# A minibinder for anaerobic ribonucleoside-triphosphate reductase-activating protein

The starting design is a 70-residue minibinder that rests its helix and parts of strands 3 and 4 against anaerobic ribonucleoside-triphosphate reductase-activating protein. All structures and binding outcomes here are computed, and none has been measured.

Target sequence: MKVKIASIQKNRYEDGPGIRLTVFFQGCNVKCKGCHNSEIQDIRTGREYEVKKLCDEIMSYNLPVKKITISGGEPLMQKEALEEFINEMHEKDFEIALYTSYDFKDVSRNILKKLKYLKVGKYMHELRIQGKFFGSSNQKFYSLKNGEIVNEN

Starting binder sequence: MKLRVEKYYDKDENKLTVKVYDENGNLVMEISVQGDRIPFPLNDPGLTKEVVLDLEKIADSAVAEYRARQ

In silico complex, binder last:
């Protein structure tokens, strides 16, 4: 299956607990205030990967810690590709965080079961909170186990 | 590997900077707490899981120290 990716960035401290690889999915149906990169919002401009080949490329990085954050525009706009990607990375023993502008109820059970962390809600620059994972006060950050919330904040 | 940590607090900027060096004096990680962060490459194949976990702890400690100064 094919997926459009805006960027892949190593050594991210801002995108969840620990030092992580962040994969930015292309495309967003919501304009983020304080985000001035319109290319990440337009699904038409991202680099296209076959999901399995993207996963093989990530494995070739030989990351010393297998921690990945899926963010970007809106990953759930490419839901089927996102599910395949999460399945593949989970099978490779990655700790997975998903950032989405959607609500918790909009994330499928199949995705939730494979996540360690989930951040939900639209980023609102006017509600920005400092010193945390570059979020706004309207967003919720969850720790998950087997698809169930075990900690919030 | 043994990491050497240098900390500097700039009172005028209200900014804590932490630099981490390896045994050979190479800069491994730098983090500035004031909402800014200078990414540091983790493309060195010599960094082990244990070292990266130590770097995570150092970064978390820098954030905690900054918050305690506020």

On the binder's helix, E56 lies against target G18 and I19, hydrogen-bonds to the I19 backbone and forms a salt bridge with target K67. Binder V52 covers target I19, P64 and V65, while binder L53 also meets V65 and binder L42 touches target N11 and I19. Target Y13 sits against binder I31 and A59 and hydrogen-bonds with binder D60.

Each candidate is made from the best design so far, called the parent sequence, and compared with it. All replacements are in the binder.

## The surface around target I19

The binder bearing R37K, L53F and E56D is predicted to underperform the parent sequence by a wide margin. It cannot be placed reliably on the target. R37 has no stable contact to lose, so the helix replacements are the likelier cause: aspartate may be too short to reach target K67 and the I19 backbone, and phenylalanine may crowd target V65. Their effects cannot be separated here.

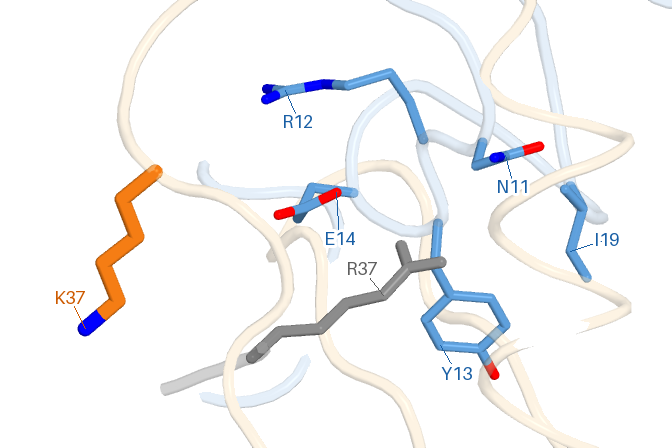
R37K, overlaid on the parent's pose near target N11, R12, Y13, E14 and I19, with the old side chain gray, the new one orange and target residues blue. These views use one predicted model apiece and draw its polar contacts as dashes; the text goes by what most predictions agree on, which may be fewer bonds.

The L42T variant is expected to bind less tightly than the parent sequence. Leucine on strand 4 rests against target N11 and I19, whereas the threonine variant has no dependable pose. A shorter, more polar side chain probably covers the nonpolar I19 less well.

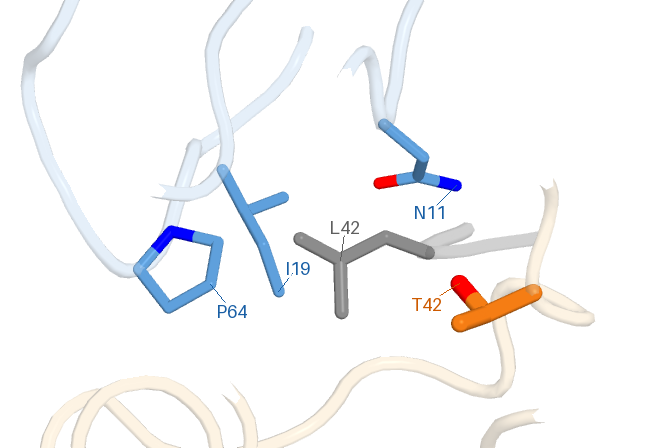
L42T, overlaid on the parent's pose, with target N11, I19 and P64.

## Strand 4 and its neighboring loops

P45E is likely an improvement, and it enters the parent sequence. Neither residue at this loop position holds a contact with the target, but binder I38 now settles against target Y13. Releasing proline's backbone constraint may let the adjoining strand sit better.

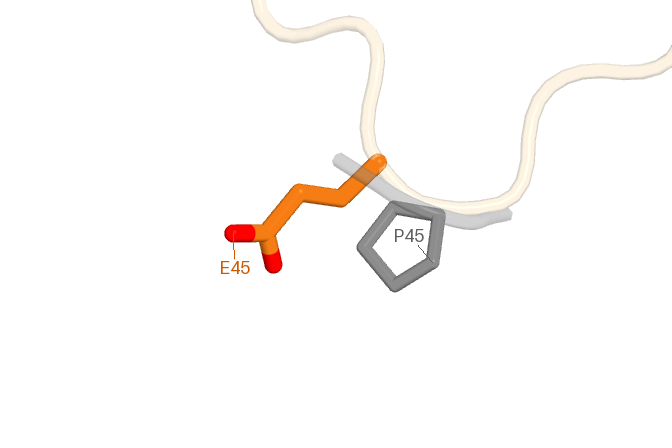
P45E, with no target residue close enough to draw.

The binder bearing P39F outperforms the parent sequence in the predictions and is carried forward. Neither proline nor phenylalanine engages the target consistently, so contacts do not explain the gain. Proline lacks a backbone NH and often disrupts strands, so its removal may steady strand 4.

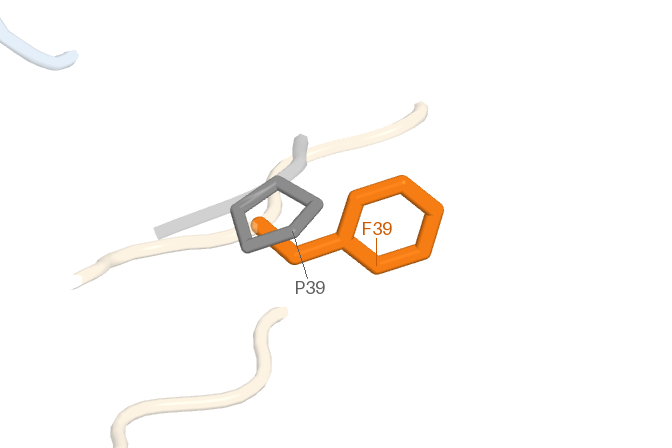
P39F, with no target residue in drawing range.

The variant with D36P, F40L and D60N is predicted to bind far less tightly than the parent sequence. P36 gives up the aspartate's contact with target Q130. F40 spans target Y13 and I19, but the smaller leucine reaches only Y13. N60 keeps the hydrogen bonds to Y13, while binder I31 loses touch with that residue. Thinner packing is a plausible cause, though no single replacement can be blamed.

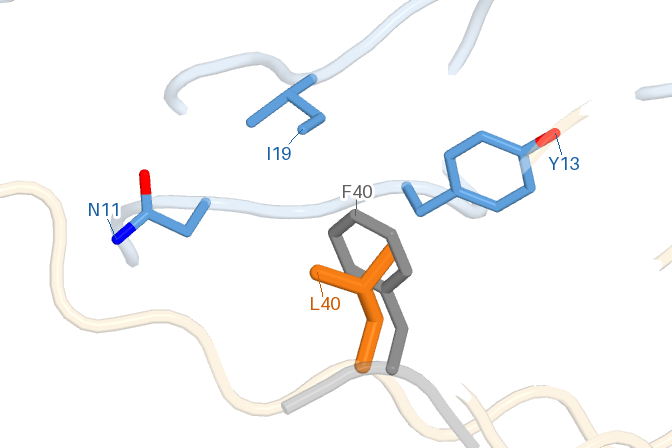
F40L with target N11, Y13 and I19.

## The helix and the loop before it

S61A is likely a wash, and the parent sequence keeps its serine. Neither side chain has a lasting target contact, and alanine's general preference for helices brings no evident benefit.

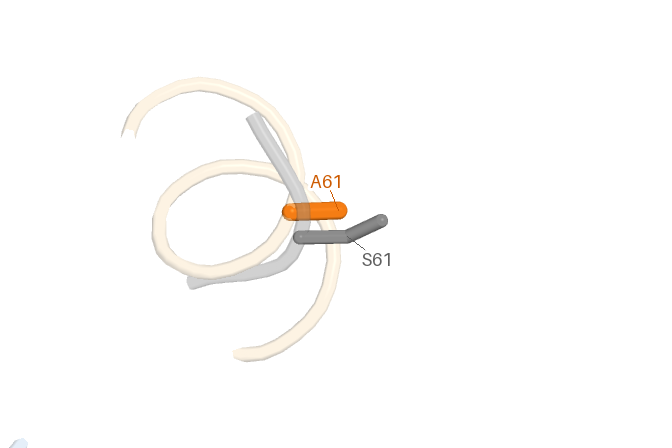
S61A, with no target residue near enough to show.

The binder bearing L47V, K49Q and L55Q is modelled as falling far short of the parent sequence. The original residues only graze the target: L47 at P64, K49 at P64 and V65, and L55 at I19. The candidate has no trustworthy pose, which such light contacts hardly explain. Shortening one leucine and making another polar might disturb the binder's own packing.

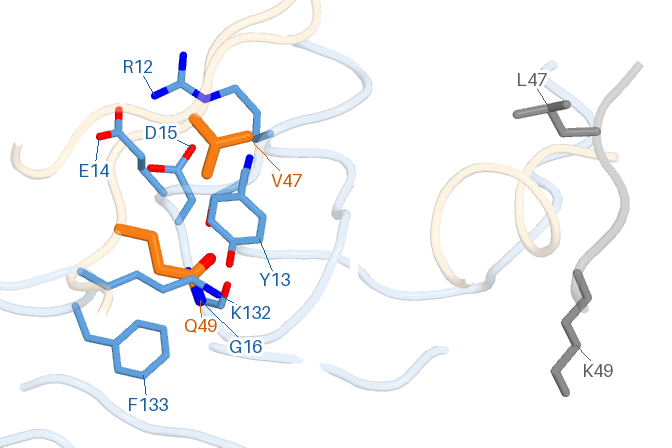
K49Q and L47V, overlaid on the parent's pose, with target R12 through G16, K132 and F133.

The E56Y variant is expected to bind much less tightly than the parent sequence. Tyrosine gives up the salt bridge to target K67 and the hydrogen bond to the I19 backbone. It instead hydrogen-bonds to target N11 and lies against N11, I19, P64 and V65.

The pose shifts as well. Binder F40 and L42 gain interactions with target N11, and binder D36 meets target G131, but binder L42 and V52 leave I19 and binder D44 loses its packing against N11. The new contacts apparently cannot make up for glutamate's charged anchor.

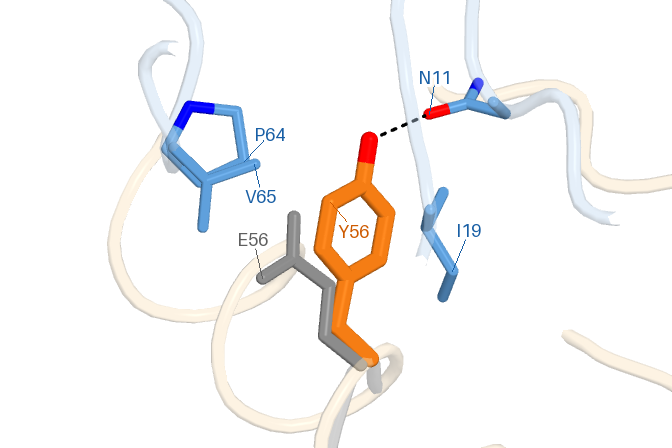
E56Y, with the parent overlaid on the new pose, beside target N11, I19, P64 and V65.

## The surface around target Y13

F40Y is likely a large setback. Phenylalanine contacts target Y13 and I19, while tyrosine lies along target R12, Y13 and E14 and hydrogen-bonds to the Y13 backbone. Like leucine at this position, it no longer touches I19, which suggests that bridging Y13 and I19 matters more than an extra hydrogen bond.

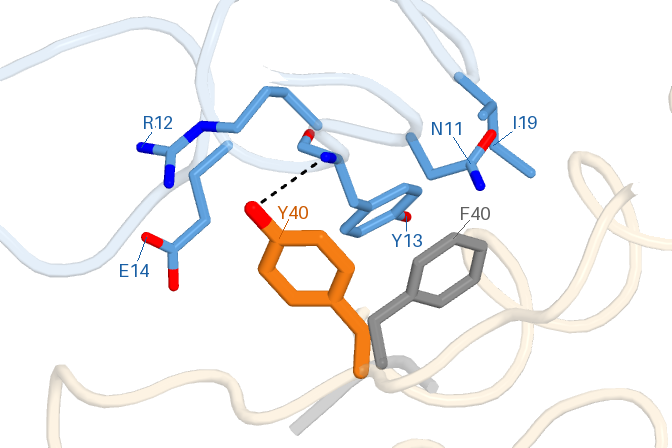
F40Y with target N11, R12, Y13, E14 and I19.

The binder bearing I38N is predicted to underperform the parent sequence. Isoleucine leans on target Y13 and E14, and asparagine keeps no regular contact. A polar amide is probably a poorer partner for the tyrosine ring than a branched hydrocarbon.

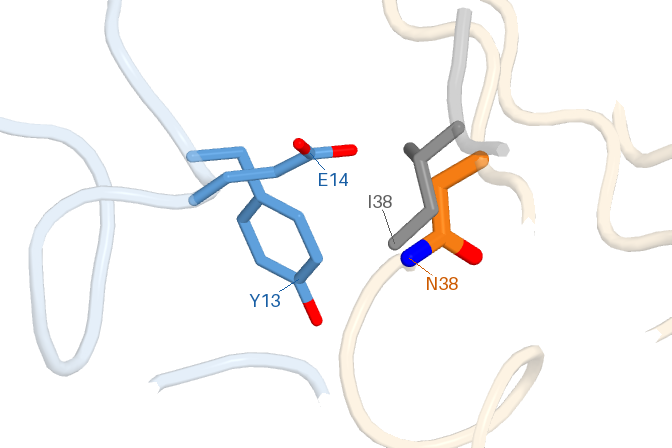
I38N with target Y13 and E14.

The variant with L42I, E56R and D60E is computed to bind far less tightly than the parent sequence. Its placement on the target is uncertain. Arginine puts a positive charge where glutamate pairs with target K67, isoleucine changes the shape facing target N11 and I19, and E60 lengthens a side chain that hydrogen-bonds to target Y13. Charge repulsion is a reasonable suspect, but any of these could contribute.

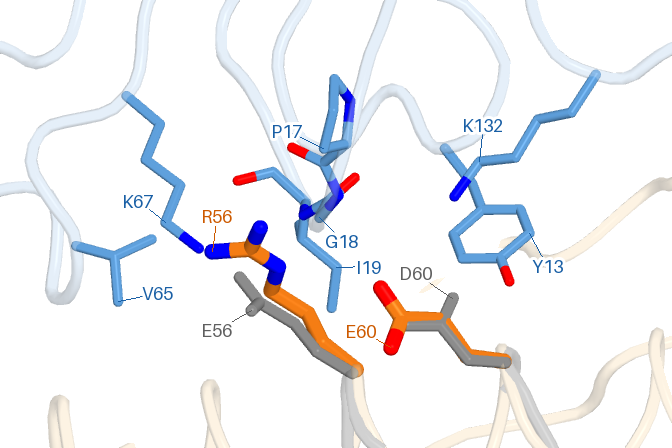
E56R and D60E, overlaid on the parent's pose, with target residues including Y13, G18, I19 and K67.

## The rim near target G131

R67L is likely to make little difference, and it is not kept. Arginine only brushes target G131, whereas leucine sits against it, and binder I38 and V63 both pick up target F133. The added packing at this edge brings no clear predicted advantage.

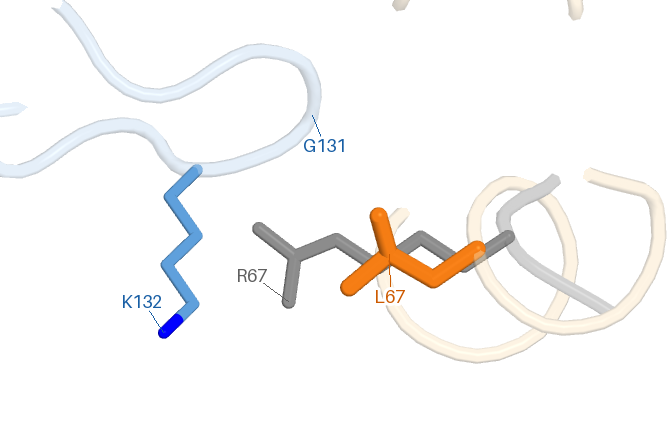
R67L with target G131 and K132.

The binder bearing E30R, P41T and R67E is predicted to outperform the parent sequence, and all three replacements are carried forward. Positions 30 and 41 have no persistent target contact before or after, and position 67 loses its faint touch on target G131. Binder I38, however, gains target K132. Threonine may suit strand 4 better than proline, or E67 may offer a more favorable charge near K132, but neither effect is isolated.

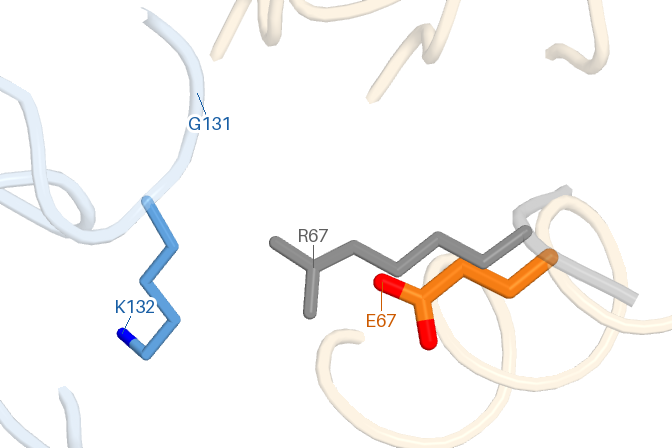
R67E with target G131 and K132.

## The middle of the helix

The E56Y variant of this updated parent sequence is expected to bind far less tightly than that parent. This time no reliable pose emerges. As before, a bulky neutral ring seems unable to stand in for glutamate's links to target K67 and the I19 backbone.

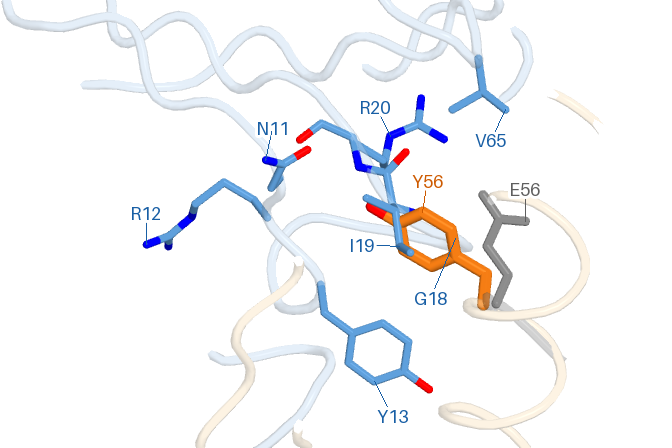
E56Y, overlaid on the parent's pose, with target residues including N11, G18, I19 and V65.

A59Y is likely a major setback. Alanine fits against target Y13 and hydrogen-bonds to it through the backbone. Tyrosine still touches Y13 but loses that bond, binder I31 and I38 both lose Y13, and I38 also leaves target K132. New contacts from binder K49 to target V65 and from binder E56 to Y13 do not compensate. The large ring probably crowds the space that Y13 occupies.

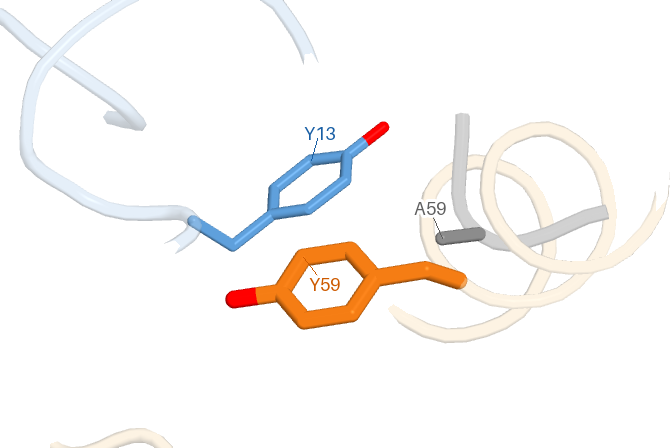
A59Y with target Y13.

## The outer surface and the edge near target Q130

The binder bearing Y8K, D12K and R37G performs like the parent sequence in the predictions and is not adopted. Binder positions 8 and 12 make no sustained target contact in either form. Glycine removes the hydrogen bond from R37 to target Q130, suggesting that this bond adds little, unless the other replacements offset its loss.

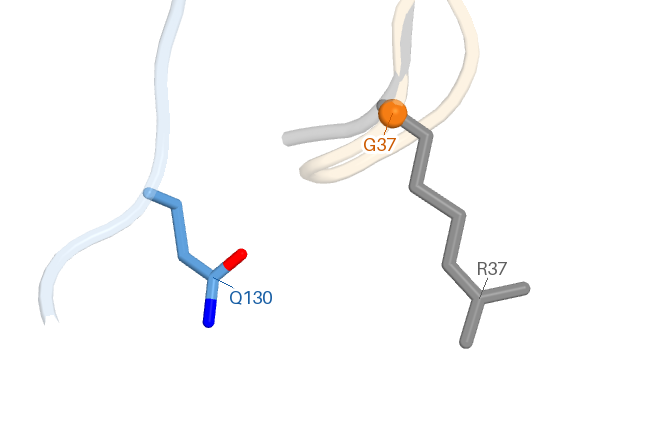
R37G with target Q130.

## The whole interface

The best design carries E30R, P39F, P41T, P45E and R67E. It is predicted to be far better than the starting design, and its interface is modelled with confidence.

Final binder sequence: MKLRVEKYYDKDENKLTVKVYDENGNLVMRISVQGDRIFFTLNDEGLTKEVVLDLEKIADSAVAEYEARQ

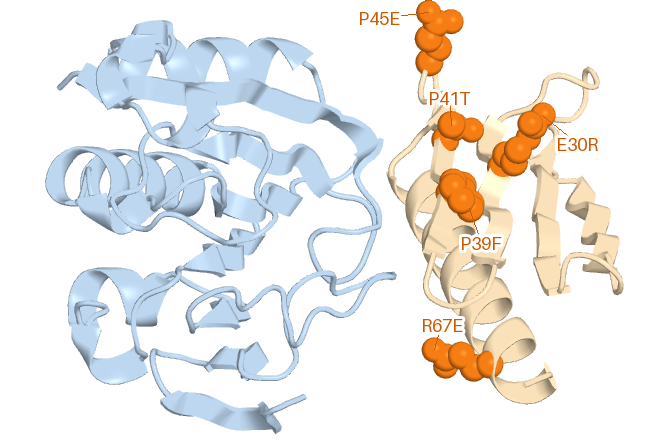
The final complex, with the target pale blue, the binder pale orange and side chains that differ from the start as orange spheres.

None of the retained replacements holds a steady contact with the target. Every gain includes the removal of a proline in or near strand 4, so the predictions may favor a less constrained backbone there that presents existing contact residues better.

Around target Y13, the predictions favor a close nonpolar enclosure from binder I31, I38, F40 and V63, with a small alanine at 59 and hydrogen bonds from D60. Around target I19, they favor phenylalanine at 40, leucine at 42 and glutamate at 56, which reaches both the I19 backbone and target K67. Binder V52 and L53 supply aliphatic cover for the target's P64 and V65 patch, while binder D44 pairs with target K10 and binder D36 bonds to the target G131 backbone, although none of these is tested alone.

The predictions disfavor trading away the glutamate at 56, adding bulk at 59, putting polar side chains at 38 or 42, and losing the contact between position 40 and target I19, even when new contacts form in exchange.